# Substitutions in a minibinder against 2-dehydropantoate 2-reductase

The target is 2-dehydropantoate 2-reductase from Pseudomonadota.

Target sequence: MAQALRDGGLEVEATPDIRQAIWFKLWGNMTTNPVSALTGATADRIFDDPLVNAFCLRAMAEASAIGARIDCPIAQSGEERQAVGRKLGAFKTSMLQDVEAGRPIELDALVTAVHEIGAKLGLPTPNIDALLGLTRLMAGTRGLLPAATGR

Starting binder, the first template: SLNLNFDKVVEEVYEVVDHPDVDPDLAKEVKRIVRESKTAREFLRSLSPEVYAQFTQALLEQMPPYGEKALLILAVLEQEVEILERNQ

The two are predicted to dock like this:
Amino acid sequence: MAQALRDGGLEVEATPDIRQAIWFKLWGNMTTNPVSALTGATADRIFDDPLVNAFCLRAMAEASAIGARIDCPIAQSGEERQAVGRKLGAFKTSMLQDVEAGRPIELDALVTAVHEIGAKLGLPTPNIDALLGLTRLMAGTRGLLPAATGR
Amino acid sequence: SLNLNFDKVVEEVYEVVDHPDVDPDLAKEVKRIVRESKTAREFLRSLSPEVYAQFTQALLEQMPPYGEKALLILAVLEQEVEILERNQ
Repeated sequence: MAQALRDGGLEVEATPDIRQAIWFKLWGNMTTNPVSALTGATADRIFDDPLVNAFCLRAMAEASAIGARIDCPIAQSGEERQAVGRKLGAFKTSMLQDVEAGRPIELDALVTAVHEIGAKLGLPTPNIDALLGLTRLMAGTRGLLPAATGR
Repeated sequence: SLNLNFDKVVEEVYEVVDHPDVDPDLAKEVKRIVRESKTAREFLRSLSPEVYAQFTQALLEQMPPYGEKALLILAVLEQEVEILERNQ
């Protein structure tokens, strides 16, 4: 929108839709990354397990409800998103790769952020809570939590 | 709000503005401000509206798959949610 208006001879300050882009990215990645880190499974195995798949879809629905409250509507269903991800086949997520390499994992930028925003808005997130708790405990017992550095 | 590793945030800011598509004048201004800042929140709030819009547009255009620039992305999200809450 802003770029097209510049062609009319007036400069309009670009206002990027960064919030929506970030939320869509979190929504699409917040389940497969930590679930793969917990289980060692590639993405296709996660989508094919009926209980794990149902859990992921419930967590994604919670994140979609949060997105609607912060003006970040998600038009795609969780099922549609998983179908896109399934085309990648036996894909190892970045978080699983970090676990396998013994590198710290970035839960705060993914699952914790969604959990905290949901809590602030008073929205129920039982599936996100379970995902965060399990993944954080696994990371803690394996020494994979980043060190906190205050500034 | 989350307590972020600011040294890592600074690295991620440099990754954004060192990208060859980024205007050198924007990169110079953003680097000056991040070096003067002590937290990600202070950094983002110190950007003028025009510089903030240009910086976040650059971040959006470079939006990687999961894992890259994760702390900066989180800091930007936190600021965007706070802006939204103040306007409601």

None of these binders has been made or assayed; all structures and binding effects are predictions.

## 1. What do Y66M and I73E do?

They bring a large predicted gain, and this candidate becomes the template. In binder helix 5, Glu73 keeps isoleucine's contact with target Ile22 and adds a salt bridge to target Lys25. In the preceding loop, Tyr66 lay against target Asn33, Ser94, Met95 and Leu110, whereas Met66 only grazes Lys25. The charge pair plausibly helps, but the binder also shifts, and neither substitution is isolated.

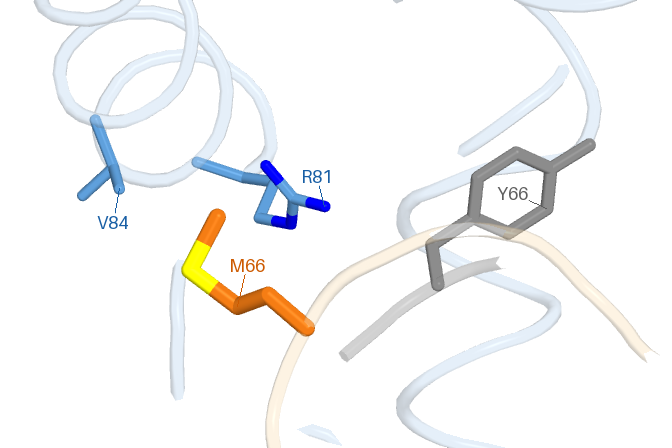
Y66M near target Arg81 and Val84, with the old binder overlaid on the new pose (old side chain gray, new orange, target blue). These views use one predicted model apiece and draw its polar contacts as dashes; the description keeps to bonds found in a majority of the models.

## 2. How do M66Y and L84W fare?

Computed binding goes down sharply, so the template stays. Binder Met66 brushed target Lys25, and Leu84 in helix 5 rested on target Ile70. The candidate cannot be placed reliably, leaving no contacts to explain the loss.

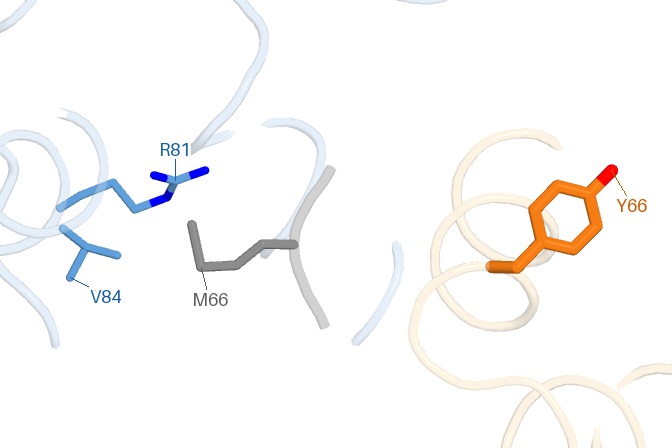
M66Y overlaid on the earlier pose, near target Arg81 and Val84.

## 3. What follows from K69M and L84W?

The modelled interaction gets much stronger, and both substitutions are kept. The binder's loop residue Lys69 hardly reached target Ala109; Met69 nestles against target Lys25, Leu26 and Leu110, where an uncharged, greasy chain probably fits better. Trp84 retains target Ile70, adds Arg19, Arg69 and Leu121, and hydrogen-bonds to Asp71. Both may contribute, although candidate 2 shows that Trp84 guarantees no gain.

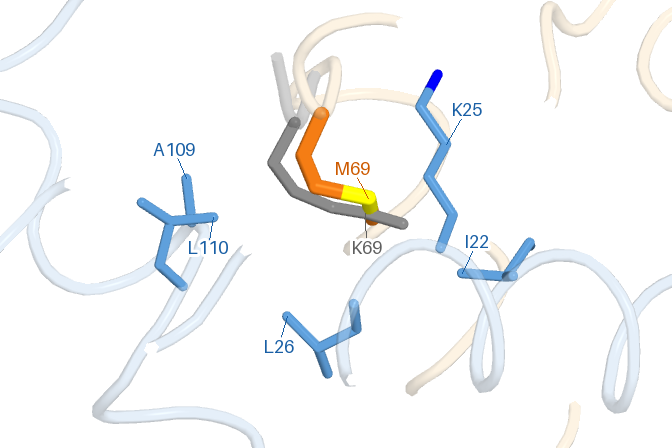
K69M among target Ile22, Lys25, Leu26, Ala109 and Leu110.

## 4. What happens with P64V, L71K and W84Y?

The trio is predicted to destabilize the complex greatly and is dropped. In the template, Pro64's backbone hydrogen-bonds to target Lys25, Leu71 touches target Glu106, and Trp84 covers the patch around target Ile70. A looser loop or smaller ring could matter, but without a dependable model of the complex the cause stays open.

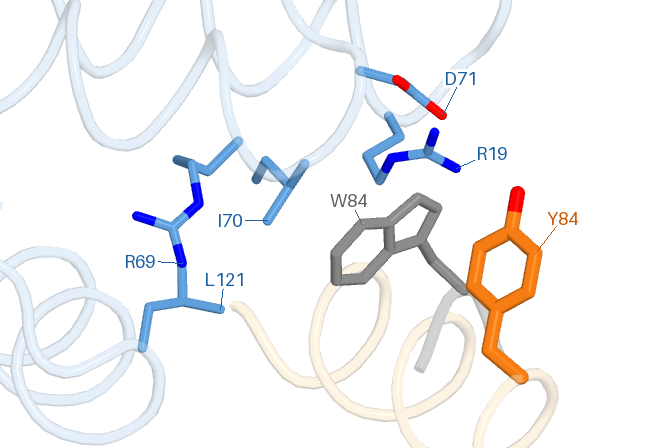
W84Y overlaid on the earlier pose, with target Arg19, Arg69, Ile70, Asp71 and Leu121.

## 5. How do V51E, M66Y and A70T affect the complex?

They are predicted to stabilize it, giving a new template. Binder Met66 touched target Arg81; Tyr66 also reaches target Phe24 and Val84 and hydrogen-bonds to Gln76. Binder position 51 makes no lasting contact either way, and Thr70 just skims target Leu107. Nearby, binder Glu68 gains a hydrogen bond to the backbone of target Ser94.

Tyrosine's ring and hydroxyl offer a likely, unproven explanation. It now meets a different patch than at the start, so its value seems to depend on the surrounding design.

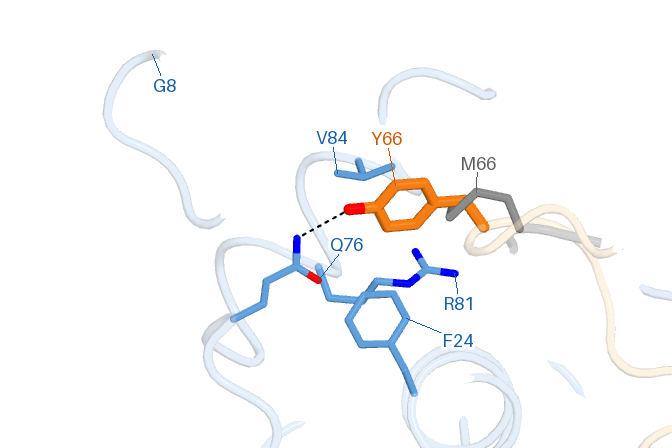
M66Y with target Phe24, Gln76, Arg81 and Val84.

## 6. What is the effect of M63Q and V81M?

The pair is predicted to be neutral, and the template stands. In the binder loop, Gln63 trades methionine's packing against target Ala21, Ile22 and Lys25 for a hydrogen bond to Lys25. In helix 5, Met81 keeps target Ile117 and adds Ile70. These changes may offset each other.

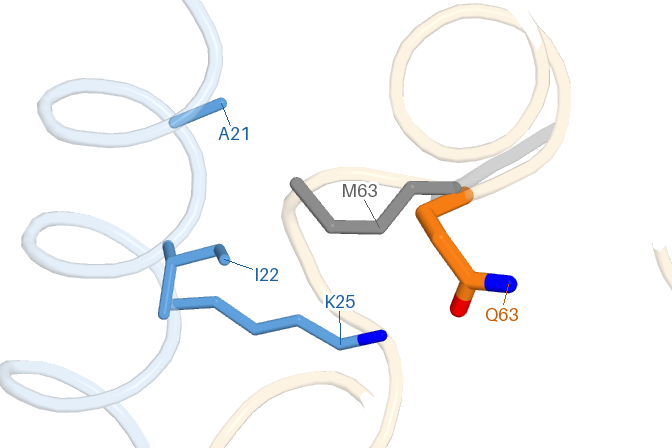
M63Q beside target Ala21, Ile22 and Lys25.

## 7. Where do M69Y and W84Y lead?

They lead to a predicted loss and are discarded. Binder Tyr69 still touches target Leu26, Asn29 and Leu110, but loses Lys25 and the backbone hydrogen bond to Asn29. Binder Tyr84 gives up target Leu121 and the hydrogen bond to Asp71. Tyrosine may be too bulky at the first site, too narrow at the second, or both.

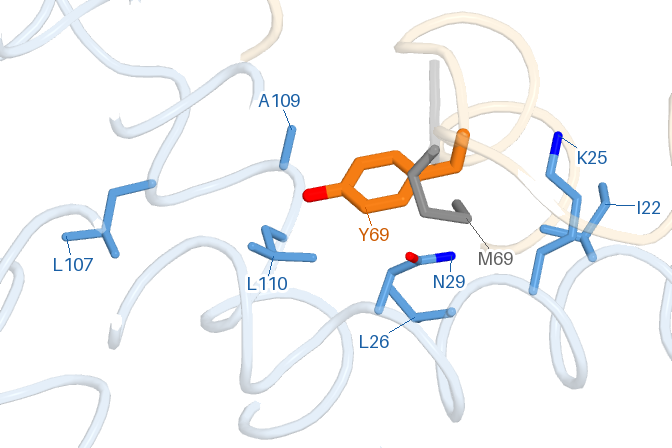
M69Y among target Lys25, Leu26, Asn29 and Leu110.

## 8. What do N5K, M69Y and L71H change?

The modelled interaction gets weaker, so none is retained. Near the binder's N-terminus, Lys5 touches target Glu106 without asparagine's hydrogen bond. Tyr69 again lacks the backbone bond to target Asn29, and His71 in helix 5 loses leucine's hold on target Glu106 and Leu107. Suspicion of Tyr69 grows, though its companions also shed contacts.

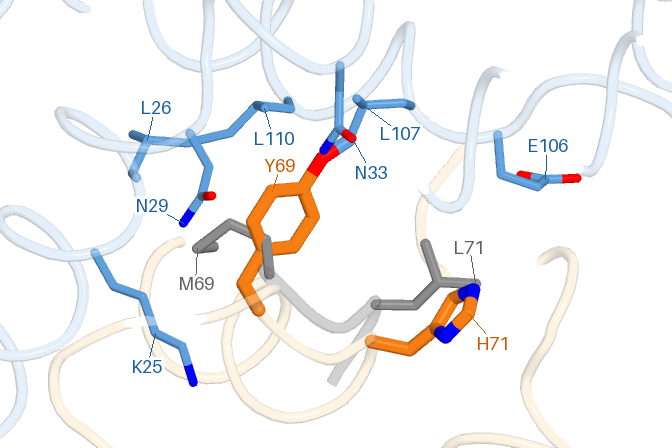
M69Y and L71H with target Lys25, Asn29, Glu106, Leu107 and Leu110.

## 9. How does a candidate with E68I and L74R compare?

It is predicted to be strongly deleterious and is set aside. The binder's loop residue Glu68 hydrogen-bonded to target Asn33 and Ser94 and lay against Thr93; Ile68 keeps only a backbone bond to target Lys25. In helix 5, Leu74 covered target Ala109 and Leu110, while Arg74 reaches only Ala109. Binder Leu2 and Asn5 lose contacts too. A charge on this nonpolar patch could be costly, but the pair does not separate the causes.

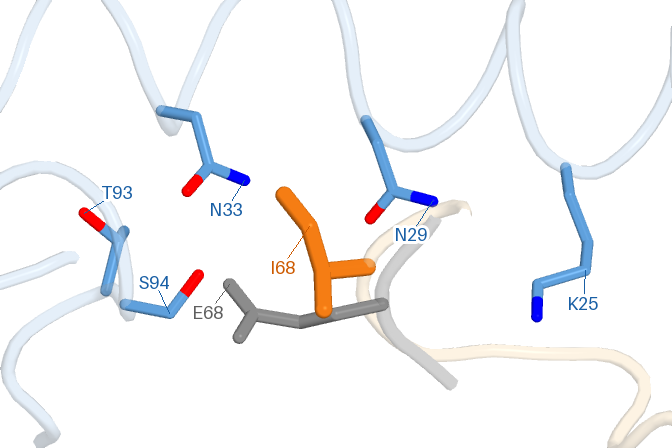
E68I near target Lys25, Asn33, Thr93 and Ser94.

## 10. What comes of N3V and T56N?

Computed binding hardly moves, and the template remains. Binder Val3 keeps target Ala148 but loses asparagine's hydrogen bonds to Thr149. In helix 4, Asn56 touches target Ile18 as threonine did. Those bonds to the target's tail appear dispensable.

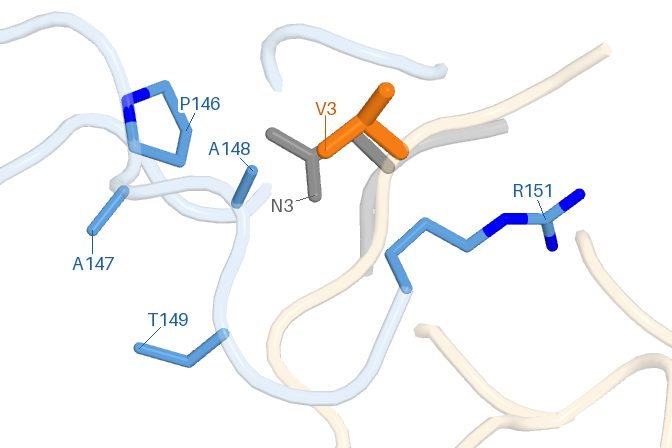
N3V beside target Ala147, Ala148 and Thr149.

## 11. What about H19D and T39S?

They are predicted to be neutral and are not adopted. Both sit in binder loops. Position 19 has no persistent target contact before or after, and position 39 merely brushes target Gly150 in both forms, so there is probably little to alter.

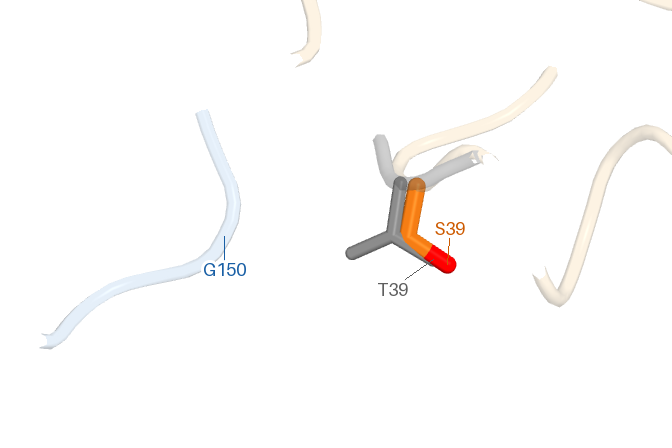
T39S near target Gly150.

## 12. How does the complex respond to L60K and L74K?

Computed binding goes down, leaving the template in place. In binder helix 4, Leu60 touched target Pro16 and Ile18; Lys60 meets Asp17, Ile18 and Ala21. Binder Lys74 lets go of target Ala109 and Leu110, and the binder shifts. Together with candidate 9, this suggests that position 74 is a poor place for positive charge.

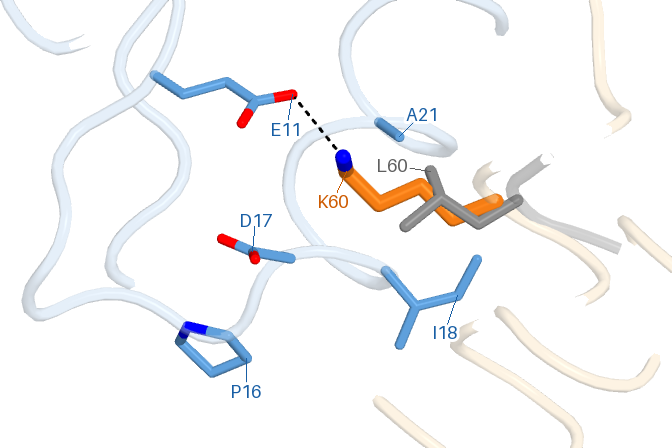
L60K with target Pro16, Asp17, Ile18 and Ala21.

## 13. What results from L59V and E68G?

The modelled interaction is about as strong as before, so the template holds. In helix 4, Val59 preserves leucine's contact with target Ile18. Binder Gly68 loses target Asn33, Thr93 and Ser94, keeping its backbone bond to Lys25. The glutamate side chain thus seems optional, which points to Arg74, or a poor fit of branched Ile68, in candidate 9.

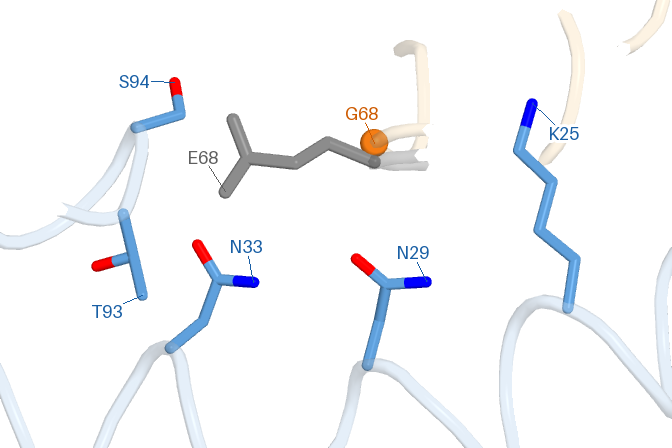
E68G near target Lys25, Asn33, Thr93 and Ser94.

## 14. How do M69V and E73D perform?

There is no clear predicted gain or loss, and neither is carried forward. Binder Val69 keeps methionine's partners, including the backbone bond to target Asn29. Binder Asp73 packs less against target Lys25 but preserves the salt bridge. Shorter chains of similar chemistry apparently suffice.

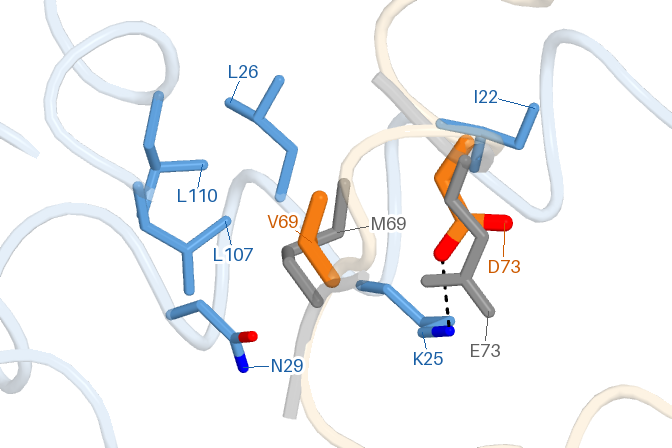
M69V and E73D with target Ile22, Lys25, Leu26, Asn29 and Leu110.

## 15. What do T39N and M69I bring?

Computed binding stays about level, and the template is unchanged. Binder Asn39 loses threonine's faint touch on target Gly150. Binder Ile69 gives up target Lys25 but keeps Leu26, Leu110 and the backbone bond to Asn29. That bond survives with methionine, valine and isoleucine, which may be what separates them from tyrosine.

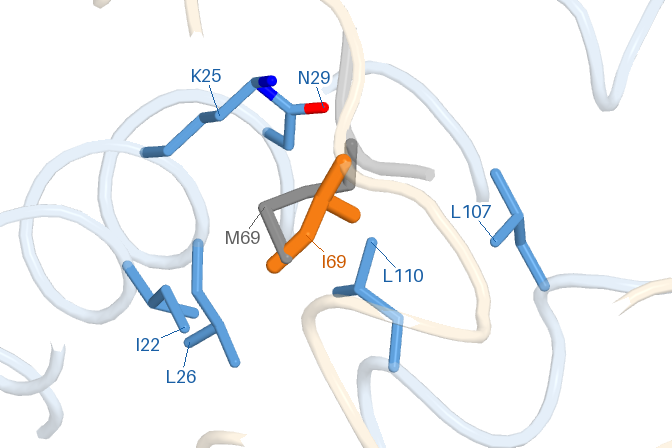
M69I among target Lys25, Leu26, Asn29 and Leu110.

## 16. What is the outcome of N5K and G67W?

This candidate is predicted to be neutral and does not replace the template. In the binder loop, Trp67 reaches target Leu88 and Phe91, while the backbone bond to target Asn29 passes from Gly67 to Tyr66. Binder Lys5 loses the hydrogen bond to target Glu106, and binder Pro65 and Tyr66 leave target Phe24. New contacts seem to come at the price of old ones.

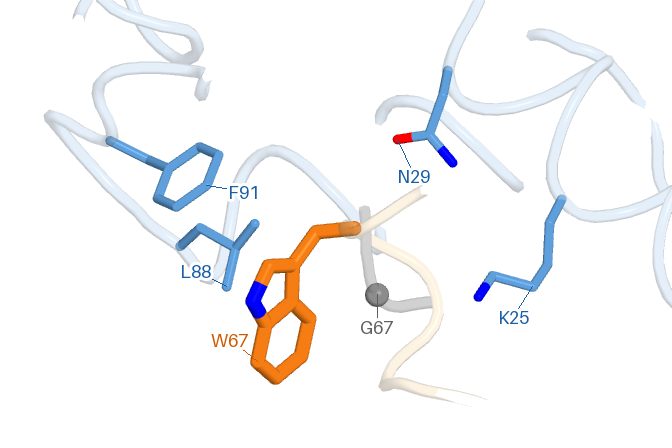
G67W with target Lys25, Asn29, Leu88 and Phe91.

## What does this target want from a binder?

The best design is candidate 5, a large predicted gain over the start. It carries V51E, K69M, A70T, I73E and L84W, with Tyr66 restored.

Final sequence: SLNLNFDKVVEEVYEVVDHPDVDPDLAKEVKRIVRESKTAREFLRSLSPEEYAQFTQALLEQMPPYGEMTLLELAVLEQEVEIWERNQ

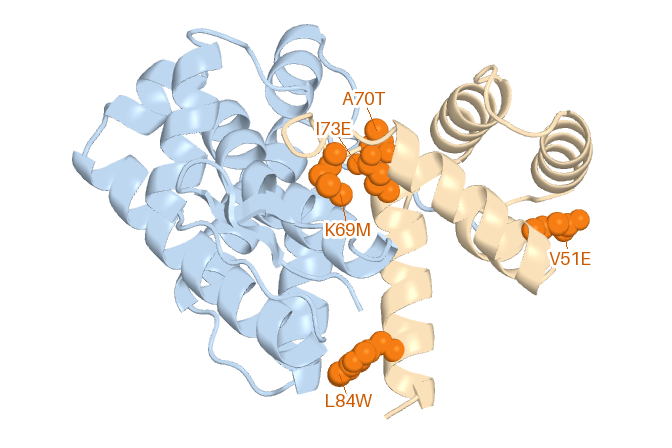
The final complex, with the target pale blue, the binder pale orange and side chains that differ from the start as orange spheres.

The predictions favor an interface carried by binder helix 5 and the loop before it, with helix 4 resting on target Ile18. Because substitutions came in groups, each preference is an inference.

In the loop, they favor an aliphatic residue at 69 against target Leu26 and Leu110, its backbone bonded to Asn29. In this setting, Tyr66 suits the patch formed by target Phe24, Arg81 and Val84. Along helix 5, they favor an acid at 73 for target Lys25, leucines at 71 and 74 for target Leu107 and Leu110, and tryptophan at 84 for target Ile70, Asp71 and Leu121.

They argue against tyrosine at binder position 69 or 84, positive charge at 74, and lysine or histidine at 71. Side-chain hydrogen bonds from binder positions 3 and 68 appear to matter less than well-fitted nonpolar packing.